Student: The target is a DUF1828 domain-containing protein from Vagococcus: MTYAELLLLSDHYDDEKEFLGDGYFRLRQKDGQHYELAYLKADACGTTSVNPQITVEVIDKKVRAVSLLDLFSTPVRNISESEATETLLEQELVALVLKFKAAKDL

The starting minibinder is: GKFEELFDEKNFEYIADNLLPELKDYYKEKGISEEEARSIIREFYILIIENQGEDLDLEQLKEKLKKVIKDVIENLN

In silico complex, binder last:
């Protein structure tokens, strides 16, 4: 994910989830260096669950995935960045960014 | 704010005390203690209230946490 892509998505999404097609999209700034991108689905409890949420860290206009939370899938995934998870987190971020772009034809 | 309201020690202890007996066979089978299971419940209690798409009442939170914790415990190594 590039910094330009993060800015683009930030102009089209916000911290209130938005229903688009078959699920919900949310983008929120957690703090000055961290943003959360989430796709959420209706779950069996009558609520919505992240599927997934990826947190990115922004330093010097470089964006990297630092964690993933998926409370909808079986098994549940709670993944922190490490040498073993770096590739998976980046692959998941690419997929999630494409999903955000596709939902609004960006 | 919302985290502070939902993360009430009394609410957590109520939920944990209700869930631990129901999950006993699951966590004992995995060789983890009640204390370790309680710690897992606390972790996901926080993750749920921070990352949900809407406000949850206490029963919704308990039900959602039960499902999540059962899955987490069943998939421990």
């Amino acid at each position: 994910m590039t910094y330009a892509e993060l800015l683009l998505l930030s102009d089209h999404y916000d911290d209130e989830k938005e229903f688009l097609g078959d699920g919900y999209f949310r983008l929120r700034q957690k703090d000055g260096q961290h943003y959360e991108l989430a796709y959420l689905k209706a779950d069996a409890c009558g609520t919505t669950s992240v599927n997934p949420q990826i947190t990115v860290e922004v330093i010097d206009k470089k964006v990297r995935a630092v964690s993933l939370l998926d409370l909808f899938s079986t098994p549940v995934r709670n993944i922190s960045e490490s040498e073993a998870t770096e590739t998976l987190l980046e692959q998941e971020l690419v997929a999630l960014v494409l999903k955000f772009k596709a939902a609004k034809d960006l | 704010g919302k985290f502070e309201e939902l993360f009430d020690e009394k609410n957590f202890e109520y939920i944990a005390d209700n869930l631990l007996p129901e999950l006993k066979d699951y966590y004992k089978e995995k060789g983890i203690s009640e204390e370790e299971a309680r710690s897992i419940i606390r972790e996901f209690y926080i993750l749920i209230i921070e990352n949900q798409g809407e406000d949850l009442d206490l029963e919704q939170l308990k039900e959602k946490l039960k499902k999540v914790i059962k899955d987490v415990i069943e998939n421990l190594n």

All structures and binding effects here are computed predictions, not experimental measurements.

The first step is Gly53Phe, in a binder loop where the glycine backbone hydrogen-bonds to target Lys17. Does it weaken or strengthen binding?

Tutor: It weakens predicted binding, so the starting design remains our reference, the best so far. Phe53 finds no stable partner, and binder Asn51 loses its hydrogen bond to target Arg28. The loop may need a backbone shape that glycine adopts most easily.

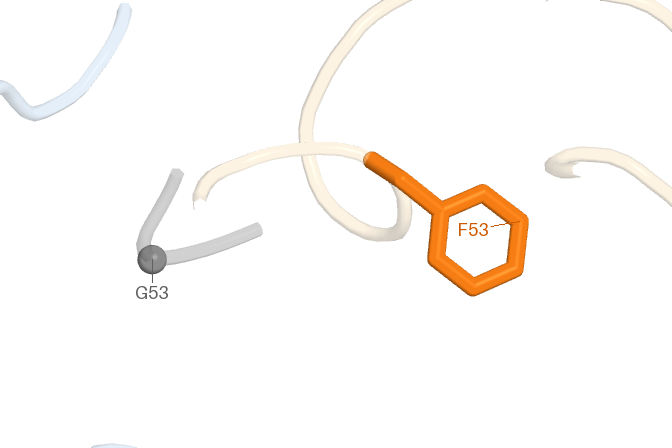
Gly53Phe, with the old binder overlaid on the new pose; close-ups show the old side chain in gray, the new in orange and any target residues in blue. These views use one predicted model apiece and draw its polar contacts as dashes; a bond that most other predictions lack is treated as absent in the text.

Student: Binder Glu54 forms a salt bridge with target Lys17, rests against target Thr47 and Thr48, and hydrogen-bonds to the latter. Is Glu54Gln an upgrade?

Tutor: No, it's a predicted downgrade. Gln54 holds none of those contacts, although binder Asp55 takes over the salt bridge. Glutamine is nearly the same size, so the negative charge probably helps seat this residue.

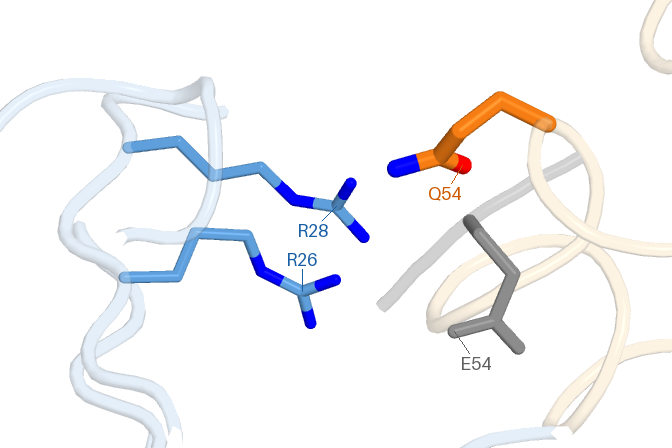
Glu54Gln, with the old binder overlaid on the new pose, beside target Arg26 and Arg28.

Student: Lys64, on binder helix 4, pairs with target Asp43 and hydrogen-bonds to target Thr47, Thr48 and Ser49. Lys64Ile: keep or toss?

Tutor: Toss; modelled binding worsens. Ile64 lies against target Cys45 and Thr47, but that nonpolar contact apparently cannot replace the salt bridge and hydrogen bonds of lysine's charged tip.

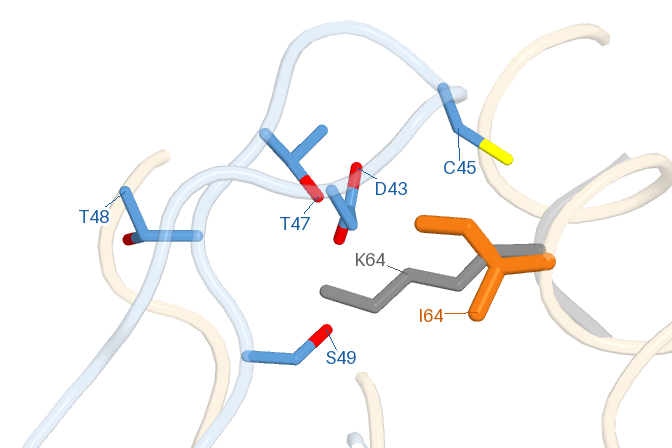
Lys64Ile with target Asp43, Cys45, Thr47, Thr48 and Ser49.

Student: On binder helix 3, Phe44 sits against target Leu71, Val76 and Asn78, Leu47 meets target Leu69, and the Glu50 backbone bonds to target Arg28. Binder Val68 grazes target Leu71 and Val76. Might Phe44Lys + Leu47Met + Glu50Arg + Val68Phe bind more poorly?

Tutor: Yes, far poorer binding is expected. The binder cannot be placed reliably, so its new contacts are unknown. Putting charge and extra bulk against a hydrophobic patch could be responsible, but no single replacement can be blamed.

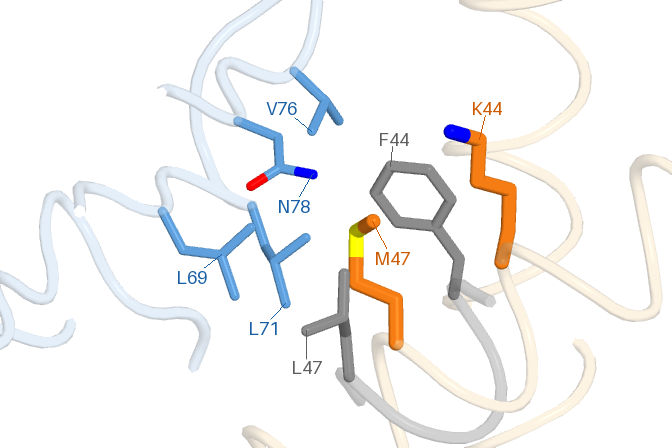
Phe44Lys + Leu47Met with target Leu69, Leu71, Val76 and Asn78.

Student: Asp71, on binder helix 4, touches target Pro75 and hydrogen-bonds to the backbone of target Val76. How should Asp71Asn rank?

Tutor: About level with the reference in predicted binding, so it isn't adopted. Asn71 hydrogen-bonds to target Ser73, Thr74 and Val76, plausibly because an amide both donates and accepts. Binder Asn51 loses its bond to target Arg28, which may offset the gain.

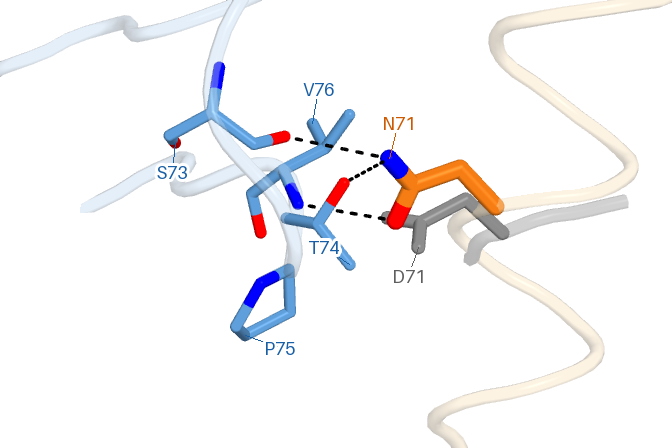
Asp71Asn with target Ser73, Thr74, Pro75 and Val76.

Student: Binder Asn51 hydrogen-bonds to target Arg26, Arg28 and Gln53, while binder Glu50, Lys64 and Asp71 engage target Arg28, Asp43 and Val76, respectively. Does Glu50Ile + Asn51Ile + Lys64Leu + Asp71Glu weaken or strengthen binding?

Tutor: It greatly weakens predicted binding, and no dependable bound arrangement emerges. Losing the lysine may contribute, as with Lys64Ile, though the replacements cannot be separated here.

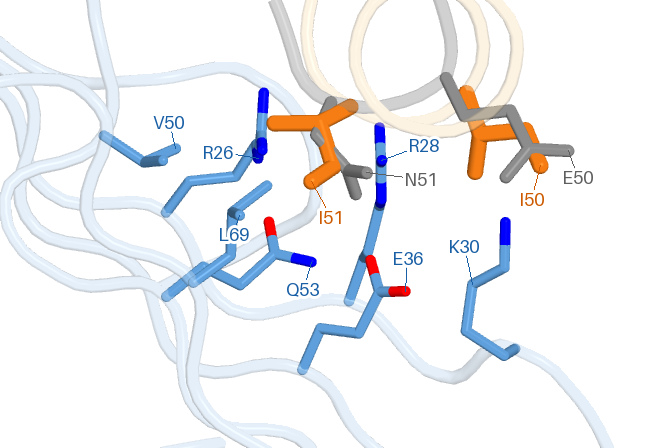
Glu50Ile + Asn51Ile with target residues including Arg26, Arg28, Gln53 and Leu69.

Student: The backbones of binder Glu50 and Gln52 bond to target Arg28 and Arg26. Binder Leu56 touches target Thr47, and binder Asp71 meets target Pro75 and Val76. Is Glu50Phe + Gln52Met + Leu56Met + Asp71Glu an upgrade?

Tutor: No, it's a large predicted downgrade. Phe50, Met52 and Met56 preserve the old contacts, but Glu71 only skims the target, and binder Val72 leaves target Val76. A poorer fit along helix 4 is possible, although these modest shifts don't fully explain so large a drop.

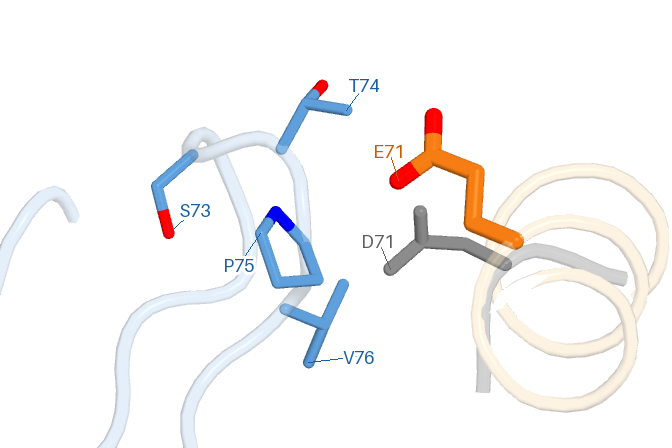
Asp71Glu with target Ser73, Thr74, Pro75 and Val76.

Student: Binder Glu50, Glu54, Leu56 and Val72 contact target Arg28, Lys17, Thr47 and Val76, respectively. Glu50Lys + Glu54Met + Leu56Ala + Val72Pro: keep or toss?

Tutor: Toss; computed binding worsens sharply. Met54 and Pro72 have no lasting contacts, while Lys50 and Ala56 hardly reach the target. Removing the loop's acid and putting proline in a helix are both plausible causes.

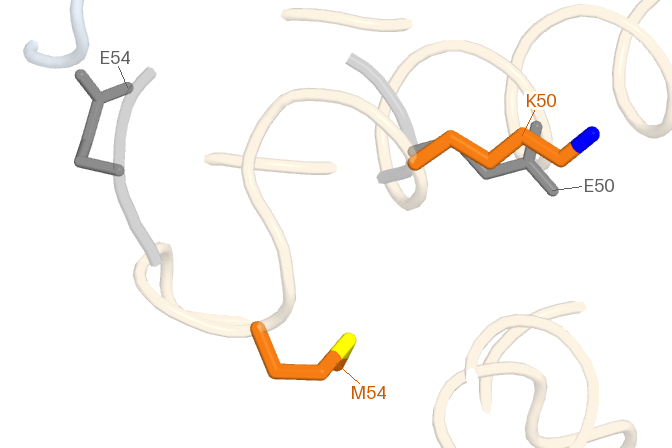
Glu50Lys + Glu54Met, with the old binder overlaid on the new pose.

Student: Lys67, on binder helix 4, just brushes target Ala44. Might Lys67Arg bind more poorly?

Tutor: No; it is predicted to bind better and becomes the reference. Arg67 hydrogen-bonds to the backbone of target Leu71, and binder Val68 settles against target Val76. Arginine's longer reach and broad hydrogen-bonding tip probably let it span a gap that lysine does not.

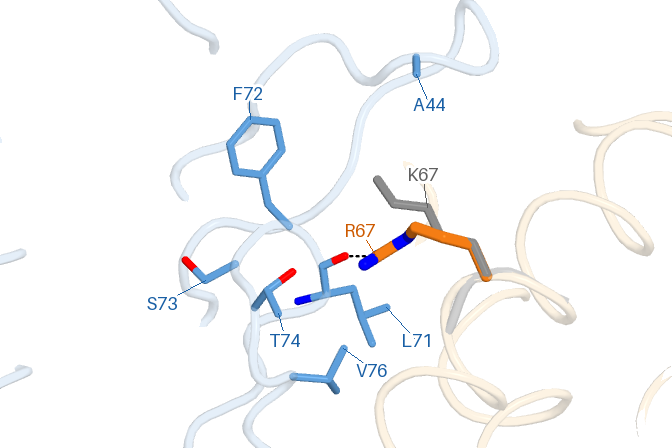
Lys67Arg with target Ala44, Leu71, Phe72, Ser73, Thr74 and Val76.

Student: Binder Asn18 and Leu76 have no consistent target contacts, binder Ile48 grazes target Leu71, and binder Asn51 bonds to target Arg26, Arg28 and Gln53. How should Asn18Lys + Ile48Thr + Asn51Ala + Leu76Ile rank?

Tutor: Above the reference in predicted binding, so all four carry forward. Ala51 keeps the backbone bond to target Arg26 and nestles against target Val50, while the other three remain at or beyond the interface's edge. Binder Gln60 gains a bond to target Cys45, but binder Gly53 and Glu54 lose some contacts. Asparagine's side-chain bonds seem dispensable here, yet the contacts don't reveal which replacement helps.

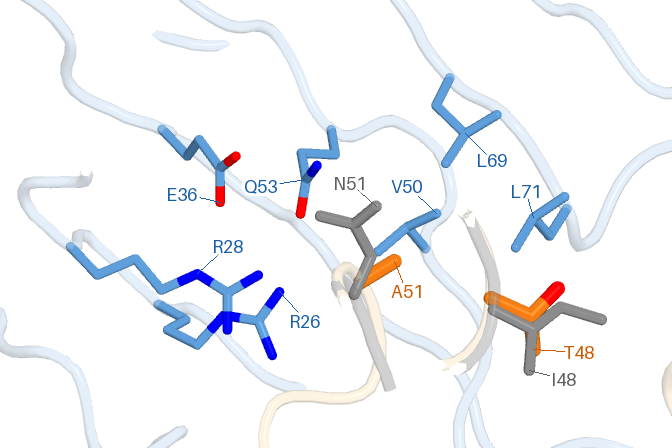
Ile48Thr + Asn51Ala with target residues including Arg26, Arg28, Val50, Gln53 and Leu71.

Student: Binder Phe44 lies against target Leu71, Val76 and Asn78. Does Phe44Tyr weaken or strengthen binding?

Tutor: Neither; predicted binding is about steady, and the reference keeps phenylalanine. Tyr44 still touches target Leu71 and Asn78 and adds a hydrogen bond to the latter, but gives up target Val76. That looks like an even trade.

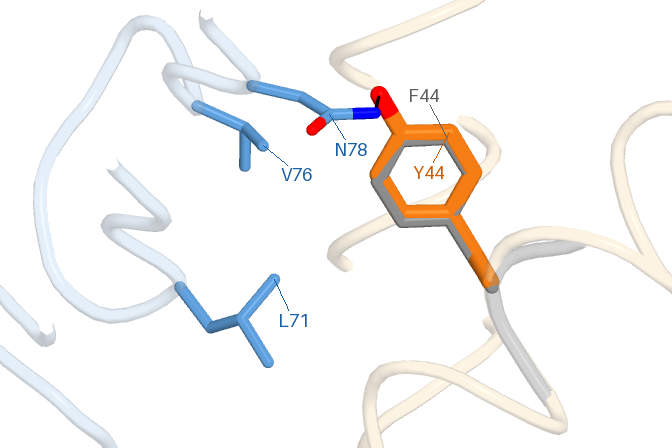
Phe44Tyr with target Leu71, Val76 and Asn78.

Student: Leu56, in the binder loop, leans on target Thr47. Is Leu56Met alone an upgrade?

Tutor: Yes, it's a predicted upgrade and the new reference. Met56 still meets target Thr47. Binder Gly53 regains its bond to target Lys17, and binder Glu54 recovers its contacts with target Thr47 and the backbone of target Thr48. Flexible, unbranched methionine may let the loop settle. The same replacement appears in an earlier losing combination, which shows how a group can hide a useful member.

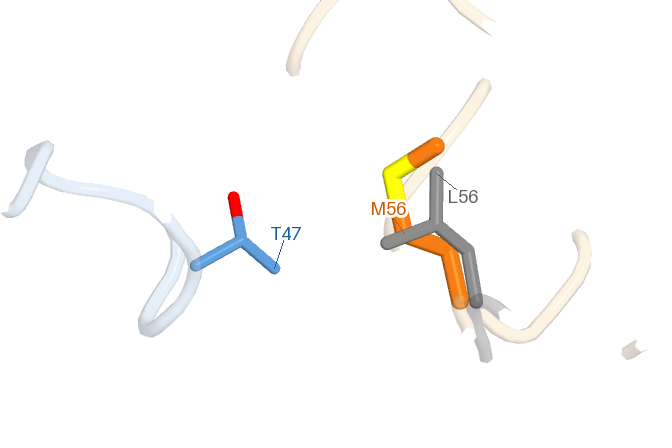
Leu56Met with target Thr47.

Student: The backbone of binder Gly53 again bonds to target Lys17. Gly53Gln: keep or toss?

Tutor: Toss; modelled binding worsens. The glutamine only brushes target Asp15 and Arg28, and the loop's backbone bonds to target Lys17 and, through binder Gln52, target Arg26 disappear. With both an aromatic and a polar replacement faring worse, glycine's backbone freedom is the likelier requirement.

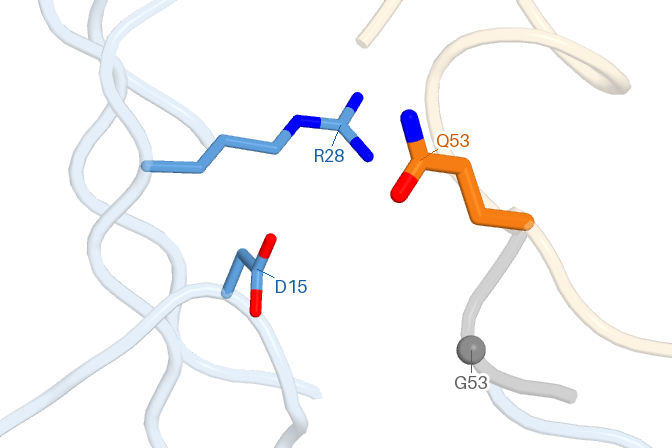
Gly53Gln, with the old binder overlaid on the new pose, beside target Asp15 and Arg28.

Student: Binder Glu54 engages target Lys17, Thr47 and Thr48. Might Glu54Tyr bind more poorly?

Tutor: Yes, poorer binding is expected. Tyr54 has no settled contact, and binder Gln52 and Gly53 lose their backbone bonds as Gln52 shifts toward target Thr48 and Ser49. A neutral ring presumably cannot anchor the loop as the carboxylate does.

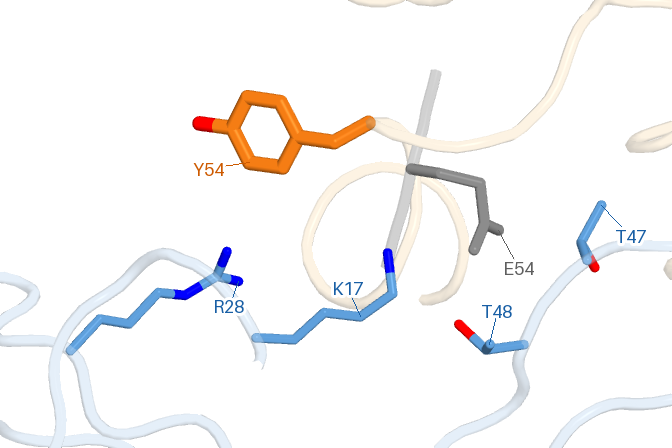
Glu54Tyr with target Lys17, Arg28, Thr47 and Thr48.

Student: How should Glu54Trp rank, replacing that same partner of target Lys17, Thr47 and Thr48?

Tutor: Below the reference in predicted binding. Trp54 merely skims target Arg28, and the same backbone bonds are lost. Binder Gln52 picks up target Ser49 and Val50, but neither this nor the larger ring seems to make up for the acid.

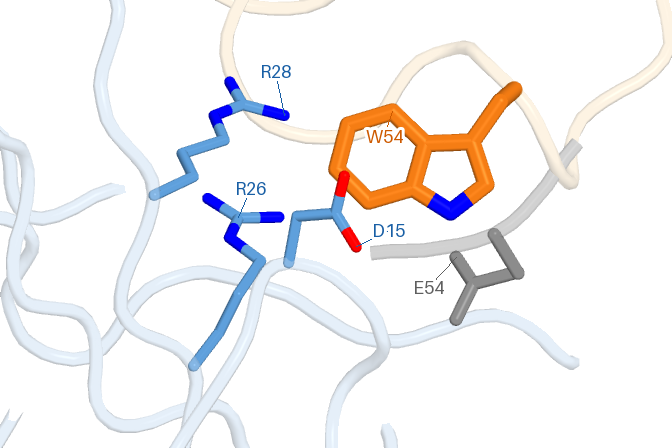
Glu54Trp, with the old binder overlaid on the new pose, beside target Asp15, Arg26 and Arg28.

Student: Binder Ala51 contacts target Arg26 and Val50, and binder Glu54 pairs with target Lys17. On binder helix 4, Glu63 grazes target Cys45 and Val68 rests on target Leu71 and Val76. Does Ala51Glu + Glu54Asp + Glu63Thr + Val68Ile weaken or strengthen binding?

Tutor: It greatly weakens predicted binding. Glu51 and Ile68 retain the old contacts and Thr63 meets target Cys45, but Asp54 loses its hold, as do the backbones of binder Gln52 and Gly53. Aspartate may be too short despite its charge, although this step doesn't isolate it.

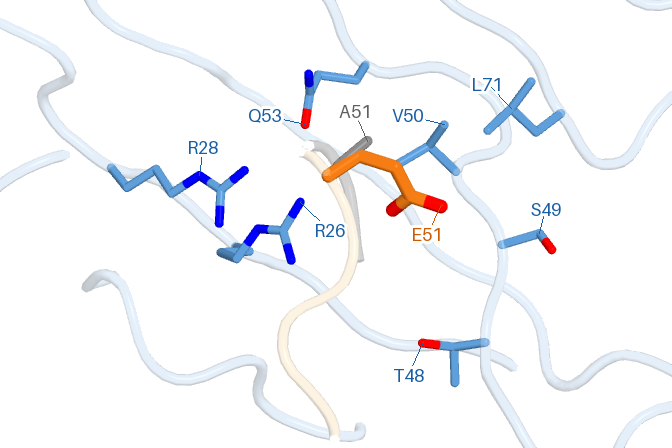
Ala51Glu with target residues including Arg26, Arg28, Val50 and Gln53.

Student: Which design is best overall?

Tutor: The one carrying Asn18Lys + Ile48Thr + Asn51Ala + Leu56Met + Lys67Arg + Leu76Ile. It is predicted to bind far better than the start, with a confidently modelled interface.

Its sequence is: GKFEELFDEKNFEYIADKLLPELKDYYKEKGISEEEARSIIREFYILTIEAQGEDMDLEQLKEKLKRVIKDVIENIN

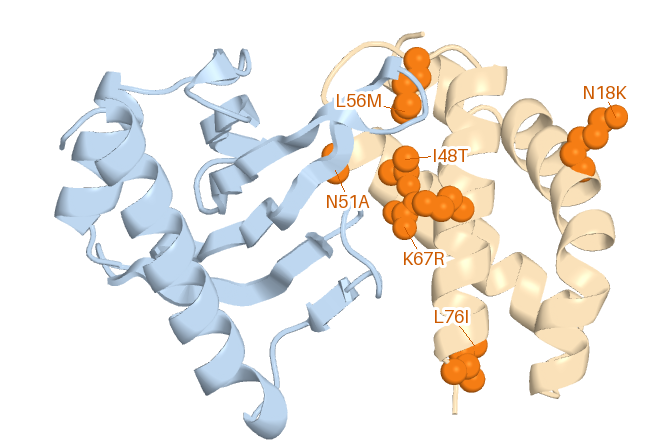
The final complex, with the target pale blue, the binder pale orange and the side chains that differ from the start as orange spheres.

Student: What does this target want from a binder?

Tutor: The predictions favor hydrophobic cover over target Leu69, Leu71 and Val76, supplied by binder Phe44, Leu47, Val68 and Val72, with tyrosine about as good at 44. Beside that patch they favor charged anchors on the binder: Glu54 for target Lys17 and Thr48, Lys64 for target Asp43, and Arg67 for the backbone of target Leu71. Binder position 71 accepts aspartate or asparagine.

They also favor keeping the backbone of binder residues 50 to 53 within reach of target Arg28, Arg26 and Lys17, with glycine at 53 and methionine at 56; alanine suffices at 51. They argue against larger residues at 53, neutral ones at 54 and hydrophobic ones at 64, and for caution in replacing several established contacts at once.